A binder for this site on a bacterial DUF985 domain-containing protein has to cover a chemically mixed surface. Isoleucine, proline and phenylalanine offer nonpolar patches, while the glutamates, arginines and lysine around them are costly to bury without a partner. All structures and binding effects described here are computed, not measured, and may be mistaken.

Target sequence: MEITMTAAEIIETLGLIPHPKEGGFFRELYRSDESIDLSGTRYRGKRAFSTAIYFLLTPETFSAMHLLQSDEIFHLYLGGPVEMLNLYPDGSGKAVRIGFDLMSDERPQVVVPRGVWQGSRLANSAEYALMGTTVAPGFEYEDFSDGVRAELTAKYPRFAGMIDGLCLK

Starting binder, a helical miniprotein of 87 residues: MKELIDYLRRVLDEFVSTGQHKRLFTEEEYREWDRAYKETIRLLKEGVDPEEIIEGLKGLDPGVYRLLAGSIAAKLEPMEIKARRRR

Here is the predicted structure of the unmutated complex.
């Protein structure tokens, strides 16, 4: 059965709110009630074993360039495609499409490794994209770094055009 | 107008009850958001145009702006579509 919902209906049904740091709309579905103290690693203090959110992009929003201390797995549920820019520590970068057209380079599941700058927006044809993302160890604010347009452009000049469209500041 | 206010209260409840406010905002950002939220509710009750309210929020912290103005905008579009269909 095919269900036609608008982005606004998805937001209301799933109780999504705007993401204040990244953009788009989100809701944390799951936070493990088990935690581990990771002091002495790249983390400070305790982290839940994992966390998961719904994440929605609309034409008026984008996921601003950011970096996490943990791997993030994206799962596309509805809509798309999503165009994602990944910028690697060695100075290289890659554009990735999250989508259902397996006969092209689209994949509905994409991993962004820790330490990789990531930003994304809908492809021009998309009305929305509803995704889930899982982060393990679980998400904490101090694991999140904002991308800054001038800094990323200086470090990754070949991607300046894409970076400009994916930065808030 | 009541529908928009009710939606904004649900956004507040979701942001606070899940602990996301402590996770995603500093204490200063939360206080700024709380003040802007209360002022937004007051202005909506006084009948101020929601789009004017959004414009007035643009000087705030970007995250505070997104949470509040983004919520208004996300609800406002469906309300306007419904109003057009009733005409």
């Amino acid at each position: 059965m095919e269900i036609t919902m608008t982005a606004a209906e998805i937001i209301e049904t799933l109780g999504l709110i705007p993401h204040p740091k990244e953009g788009g709309f989100f809701r944390e579905l799951y936070r493990s009630d088990e935690s581990i103290d990771l002091s002495g690693t790249r983390y400070r203090g305790k982290r839940a074993f994992s966390t998961a959110i719904y994440f929605l992009l609309t034409p008026e929003t984008f996921s601003a360039m950011h970096l996490l201390q943990s791997d993030e797995i994206f799962h596309l549920y509805l809509g798309g495609p999503v165009e994602m820019l990944n910028l690697y520590p060695d100075g290289s970068g890659k554009a990735v499409r999250i989508g259902f057209d397996l006969m092209s380079d689209e994949r509905p599941q994409v991993v962004v490794p820790r330490g990789v700058w990531q930003g994304s927006r809908l492809a021009n044809s998309a009305e929305y994209a509803l995704m889930g993302t899982t982060v393990a160890p679980g998400f904490e604010y101090e694991d999140f770094s904002d991308g800054v347009r001038a800094e990323l452009t200086a470090k990754y000049p070949r991607f300046a055009g894409m970076i400009d469209g994916l930065c808030l500041k | 107008m009541k529908e928009l206010i009710d939606y904004l209260r649900r956004v507040l409840d979701e942001f606070v009850s899940t602990g996301q406010h402590k996770r995603l905002f500093t204490e200063e950002e939360y206080r700024e958001w709380d003040r802007a939220y209360k002022e937004t509710i007051r202005l909506l009750k006084e009948g101020v145009d929601p789009e004017e309210i959004i414009e007035g929020l643009k000087g705030l912290d970007p995250g505070v702006y997104r949470l509040l103005a983004g919520s208004i905008a996300a609800k406002l579009e469906p309300m306007e579509i419904k109003a057009r269909r009733r005409r």

At the start, binder residues V11, F15 and L67 gather on the target's I17, while the binder's L24, F25 and R66 lie against the target's P20. Salt bridges run from the binder to target residues E12, K21, R27 and E140. Each mutant is compared with the reference, the best design up to that point. All mutations are in the binder.

## S71N

S71N, in helix 5, makes the modelled interaction much weaker. The serine rests against the target's P18, whereas the asparagine mutant has no reliable placement on the target. A larger, polar amide may be hard to accommodate beside the nonpolar proline ring. The starting design remains the reference.

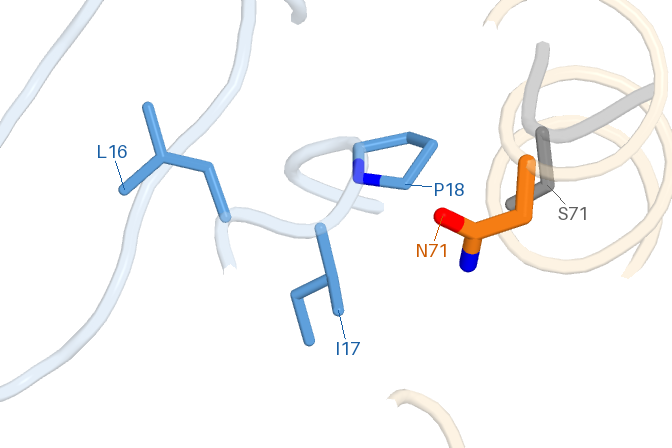
S71N near target residues L16, I17 and P18, with the old side chain in gray, the new one in orange and the target in blue. The close-ups each come from a single predicted structure, whose polar contacts are dashed; the text counts only contacts that most of the models share.

## A73R

With A73R, also in helix 5, the modelled interaction gets stronger. Neither side chain holds a steady contact with the target, so direct contacts do not explain the gain. Elsewhere, the binder's Y7 now packs on target E12, R10 hydrogen-bonds to that residue's backbone, and V11 meets target G15. Binder E14 and Q20 give up some packing. This mutant becomes the reference.

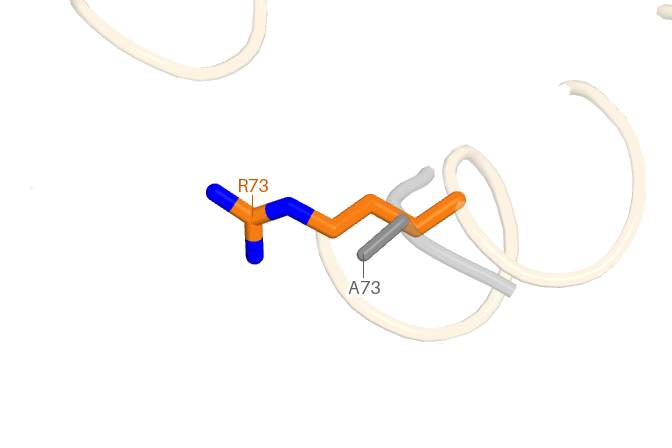
A73R, with no target residue near enough to be drawn.

## Q20S

The modelled interaction weakens sharply with Q20S in helix 2. Glutamine packs against the target's E28 and hydrogen-bonds to it, while serine only grazes target F26. The helix 1 contacts that appeared with A73R also disappear. Serine can donate a hydrogen bond too, but it is probably too short to reach E28. Q20 stays.

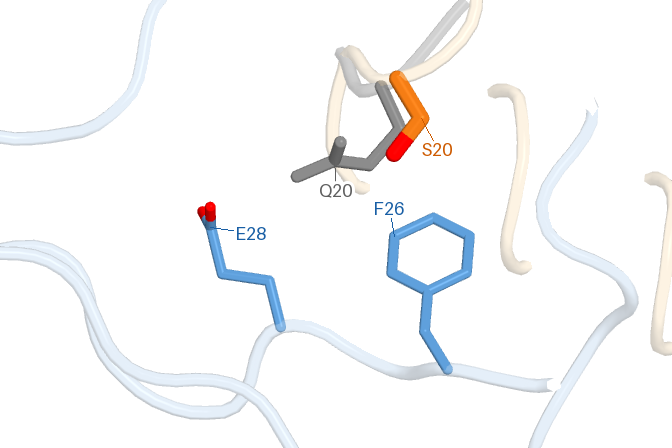
Q20S beside the target's F26 and E28.

## Y7S

Y7S, in helix 1, gives a much weaker modelled interaction. The tyrosine lies against the target's E12, and without it no convincing bound arrangement emerges. A broad ring can cover the nonpolar stem of a glutamate, which serine cannot do, and it may also support the binder's own fold. The reference keeps Y7.

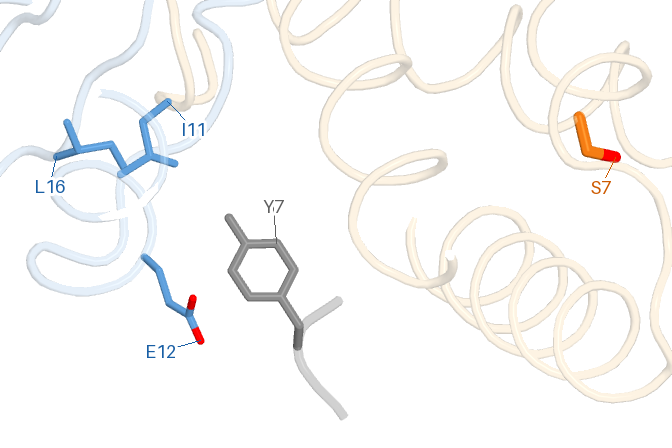
Y7S laid onto the earlier design's pose, with target residues I11, E12 and L16.

## E14M

Making E14M in helix 1 weakens the modelled interaction. The glutamate forms a salt bridge with the target's R27. Methionine instead packs against target G15, I17 and R27, and binder R10 trades its backbone hydrogen bond for a salt bridge with target E12. The extra nonpolar contact apparently does not repay the loss of a charged partner for R27, and the mutation is dropped.

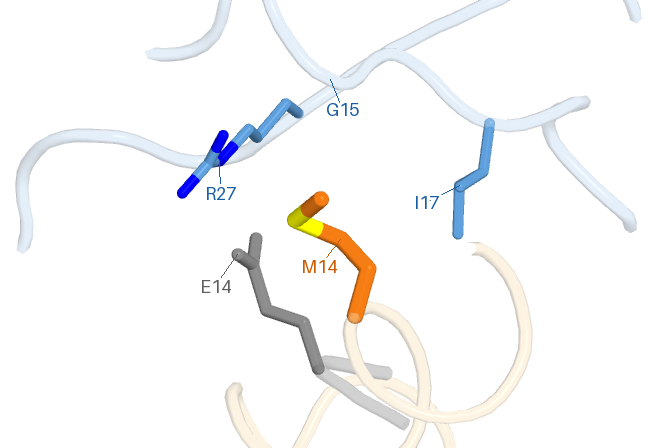
E14M among target residues G15, I17 and R27.

## R23A

R23A, in helix 2, leaves the modelled interaction weaker. The arginine has mixed surroundings: it forms a salt bridge with the target's E140 but also packs against the like-charged R31. Alanine retains only a backbone-to-backbone hydrogen bond with target Y141, and binder Q20 loses its hold on target E28. The arginine's contacts seem to be worth more than any repulsion costs, so it stays.

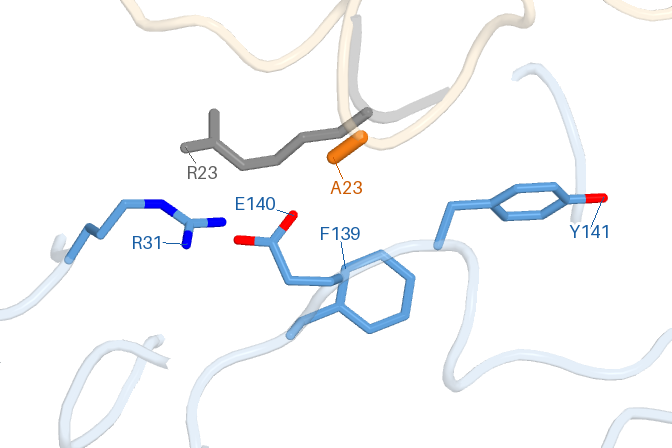
R23A with the target's R31, F139, E140 and Y141.

## R23D

With R23D, the modelled interaction is weaker than in the reference. An acid could in principle pair with the target's R31, but the short aspartate finds no lasting partner, and the bridge to target E140 is gone. The binder shifts, with Y7 moving from target E12 to the backbone of L16 and binder F15 reaching target P20. The mutation is not kept.

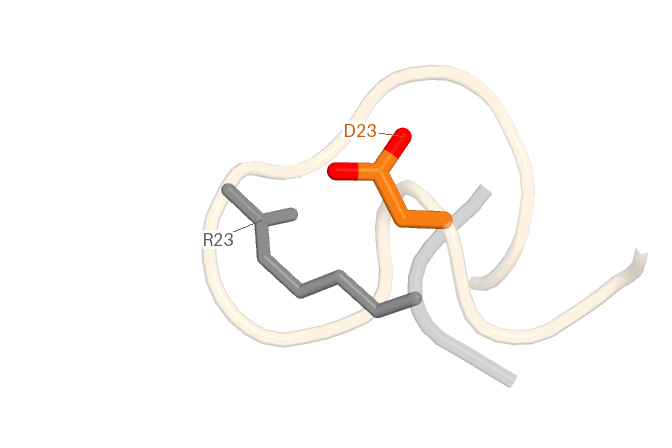
R23D with the old binder laid onto the new pose, and no target residue close enough to draw.

## E29K

The modelled interaction gets weaker on making E29K in helix 3. Glutamate pairs with the target's K21, while lysine makes no sustained target contact. The charge reversal removes a salt bridge and probably discourages a close approach to K21. New packing between binder T26 and target Y141 does not appear to compensate, and E29 is retained.

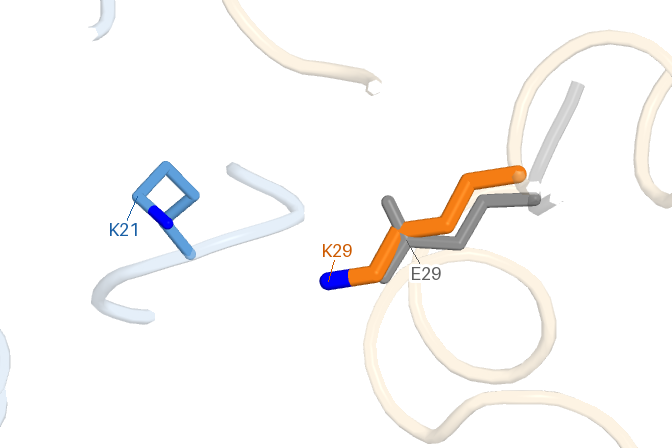
E29K near the target's K21.

## S71M

S71M weakens the modelled interaction. In the current reference the serine only brushes the target's P18, whereas methionine packs on both I17 and P18. Meanwhile, binder R10 loses its hydrogen bond to the target's E12 backbone and V11 leaves target G15. Together with S71N, this suggests that the position has little spare room, even for a side chain that matches the nonpolar surface. Serine stays.

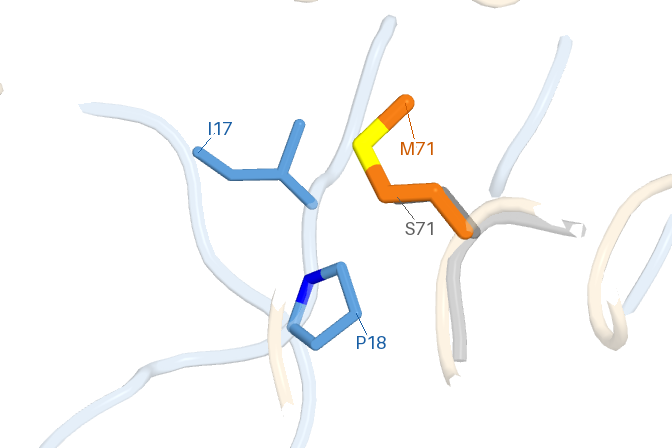
S71M against target residues I17 and P18.

## R23E

For R23E, the result is a weaker modelled interaction. Glutamate does form a salt bridge with the target's R31, but it now sits near the like-charged E140, reversing the arginine's situation. Binder Q20 also loses its hydrogen bond to target E28. Alanine, aspartate and glutamate all give up the bridge to E140, which suggests that it is the more valuable pairing here. The reference is unchanged.

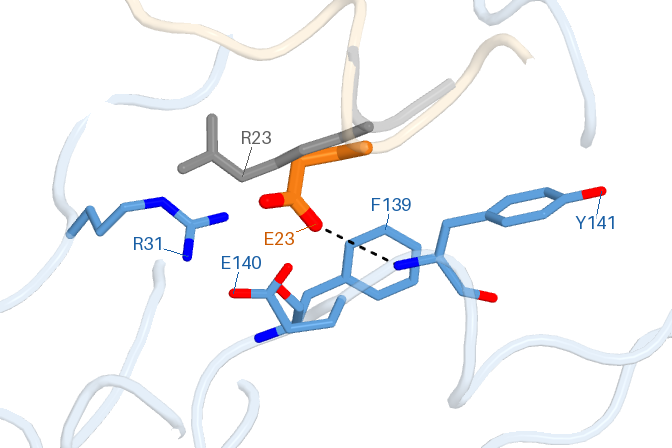
R23E with target residues R31, F139, E140 and Y141.

## E14D

E14D leaves the modelled interaction about the same. The shorter aspartate preserves the salt bridge with the target's R27. Elsewhere, binder R10 gains a bridge to target E12 and A74 packs on target F25. Set beside E14M, this suggests that negative charge matters more than length at position 14. With no clear gain, the reference keeps glutamate.

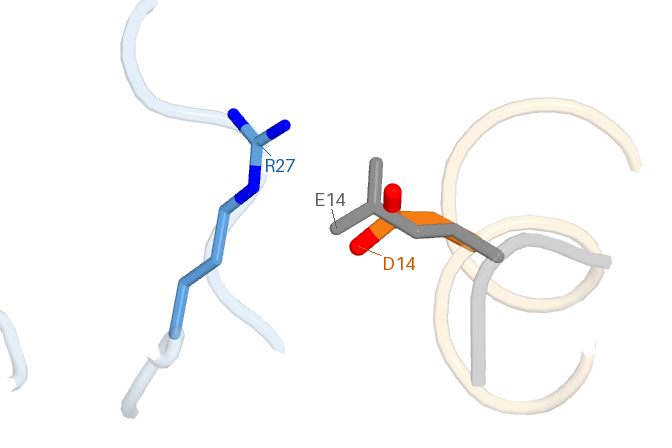
E14D beside the target's R27.

## L67Y

L67Y, in helix 5, weakens the modelled interaction greatly. Leucine packs on the target's I17 and P18, in the nonpolar middle of the site, while the tyrosine mutant cannot be placed with confidence. A large, rigid ring probably does not fit the space that the branched leucine fills. The mutation is discarded.

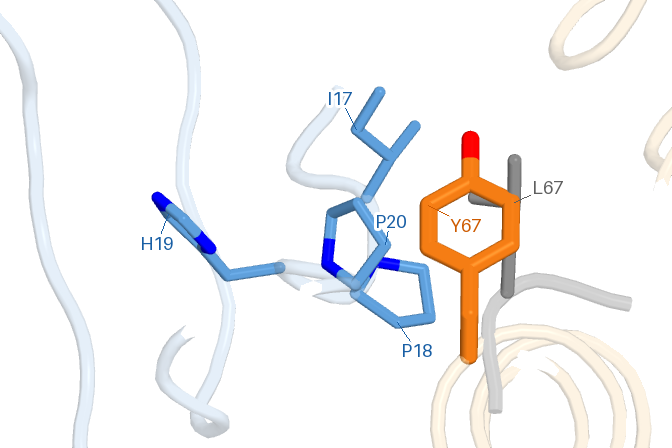
L67Y near target residues I17, P18, H19 and P20.

## P78Y

P78Y, further along helix 5, strengthens the modelled interaction. Proline touches only the target's A8, whereas tyrosine spreads across A8, E9 and E12 on the target helix. Binder A74 gains packing on target I11 and I81 on target T6, while R10 exchanges its backbone hydrogen bond for a salt bridge with target E12.

The ring seems to find room at this edge of the site. Replacing proline also restores a backbone NH and may make the helix more regular, though this mutant cannot separate the two effects. It becomes the reference, carrying A73R and P78Y.

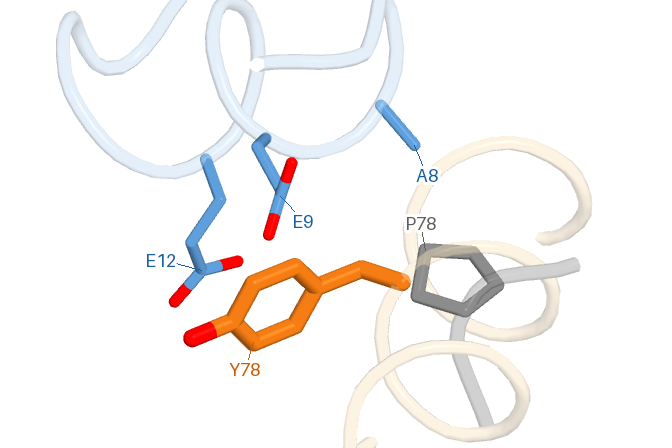
P78Y over the target's A8, E9 and E12.

## L67F

The modelled interaction becomes far weaker with L67F. Phenylalanine keeps the leucine's contact with the target's I17 and adds P20, but binder Y7 and R10 both lose their side-chain contacts with target E12. Since phenylalanine has no hydroxyl, the result shared with L67Y points to the ring itself, which may push the binder out of register. L67 stays.

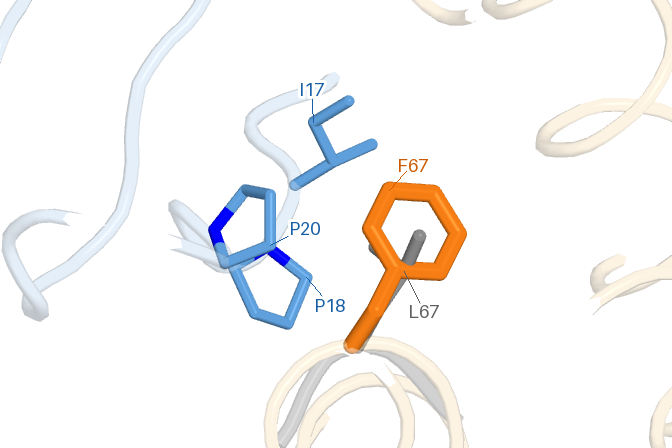
L67F with target residues I17, P18 and P20.

## L12F

With L12F in helix 1, the modelled interaction grows stronger. Leucine makes only glancing contact with the target's I17, and phenylalanine has no persistent target contact. The interface does not account for the gain, although better packing within the binder is a possibility. The mutation is kept.

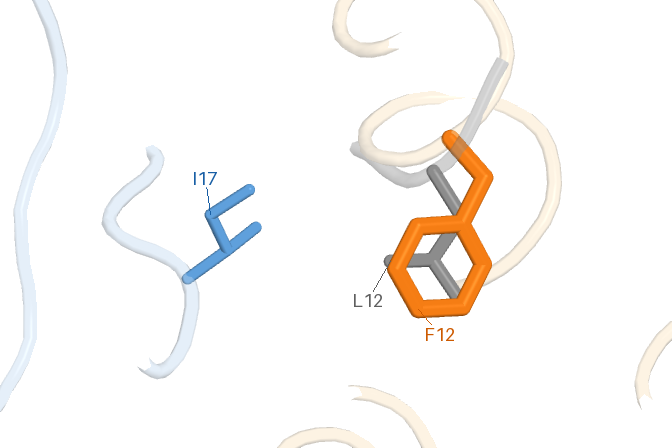
L12F near the target's I17.

## The resulting design

The best design overall combines L12F, A73R and P78Y. Its modelled interaction is much stronger than that of the starting design, and its interface is predicted with confidence.

Final sequence: MKELIDYLRRVFDEFVSTGQHKRLFTEEEYREWDRAYKETIRLLKEGVDPEEIIEGLKGLDPGVYRLLAGSIRAKLEYMEIKARRRR

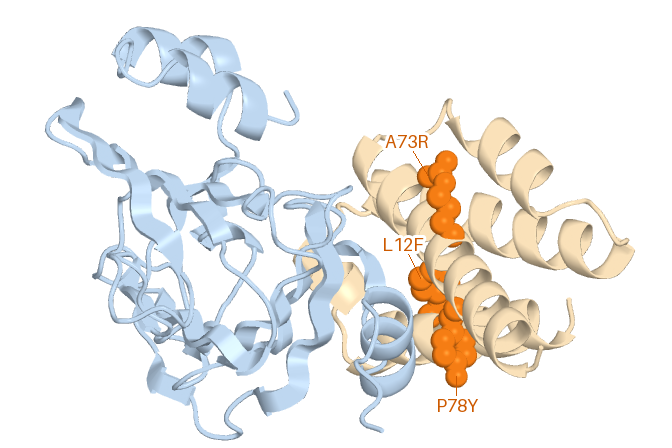
The whole final complex, with the target in pale blue, the binder in pale orange and side chains that differ from the start as orange spheres.

## What the target wants

The predictions favor a closely fitted nonpolar center over the target's I17, P18 and P20. Binder V11, F15, L24, F25 and L67 supply it, though only L67 was varied. Keep leucine at 67 and a small residue at 71, since aromatic rings at the first and larger side chains at the second weaken the modelled interaction.

Around that center, they favor polar partners with the appropriate charge and reach: either acid at binder position 14 for target R27, glutamine at 20 for E28, arginine at 23 for E140, and glutamate at 29 for K21. Avoid shortening Q20, removing or reversing these charges, or replacing R23 merely because it lies near the target's R31.

Against the target helix bearing A8, E9 and E12, the predictions favor tyrosines at binder positions 7 and 78. In the final model these are accompanied by salt bridges from binder R10 and K75 to target E12, and from R85 to E9. F12 and R73 are also favored, although neither has a steady target contact to explain why.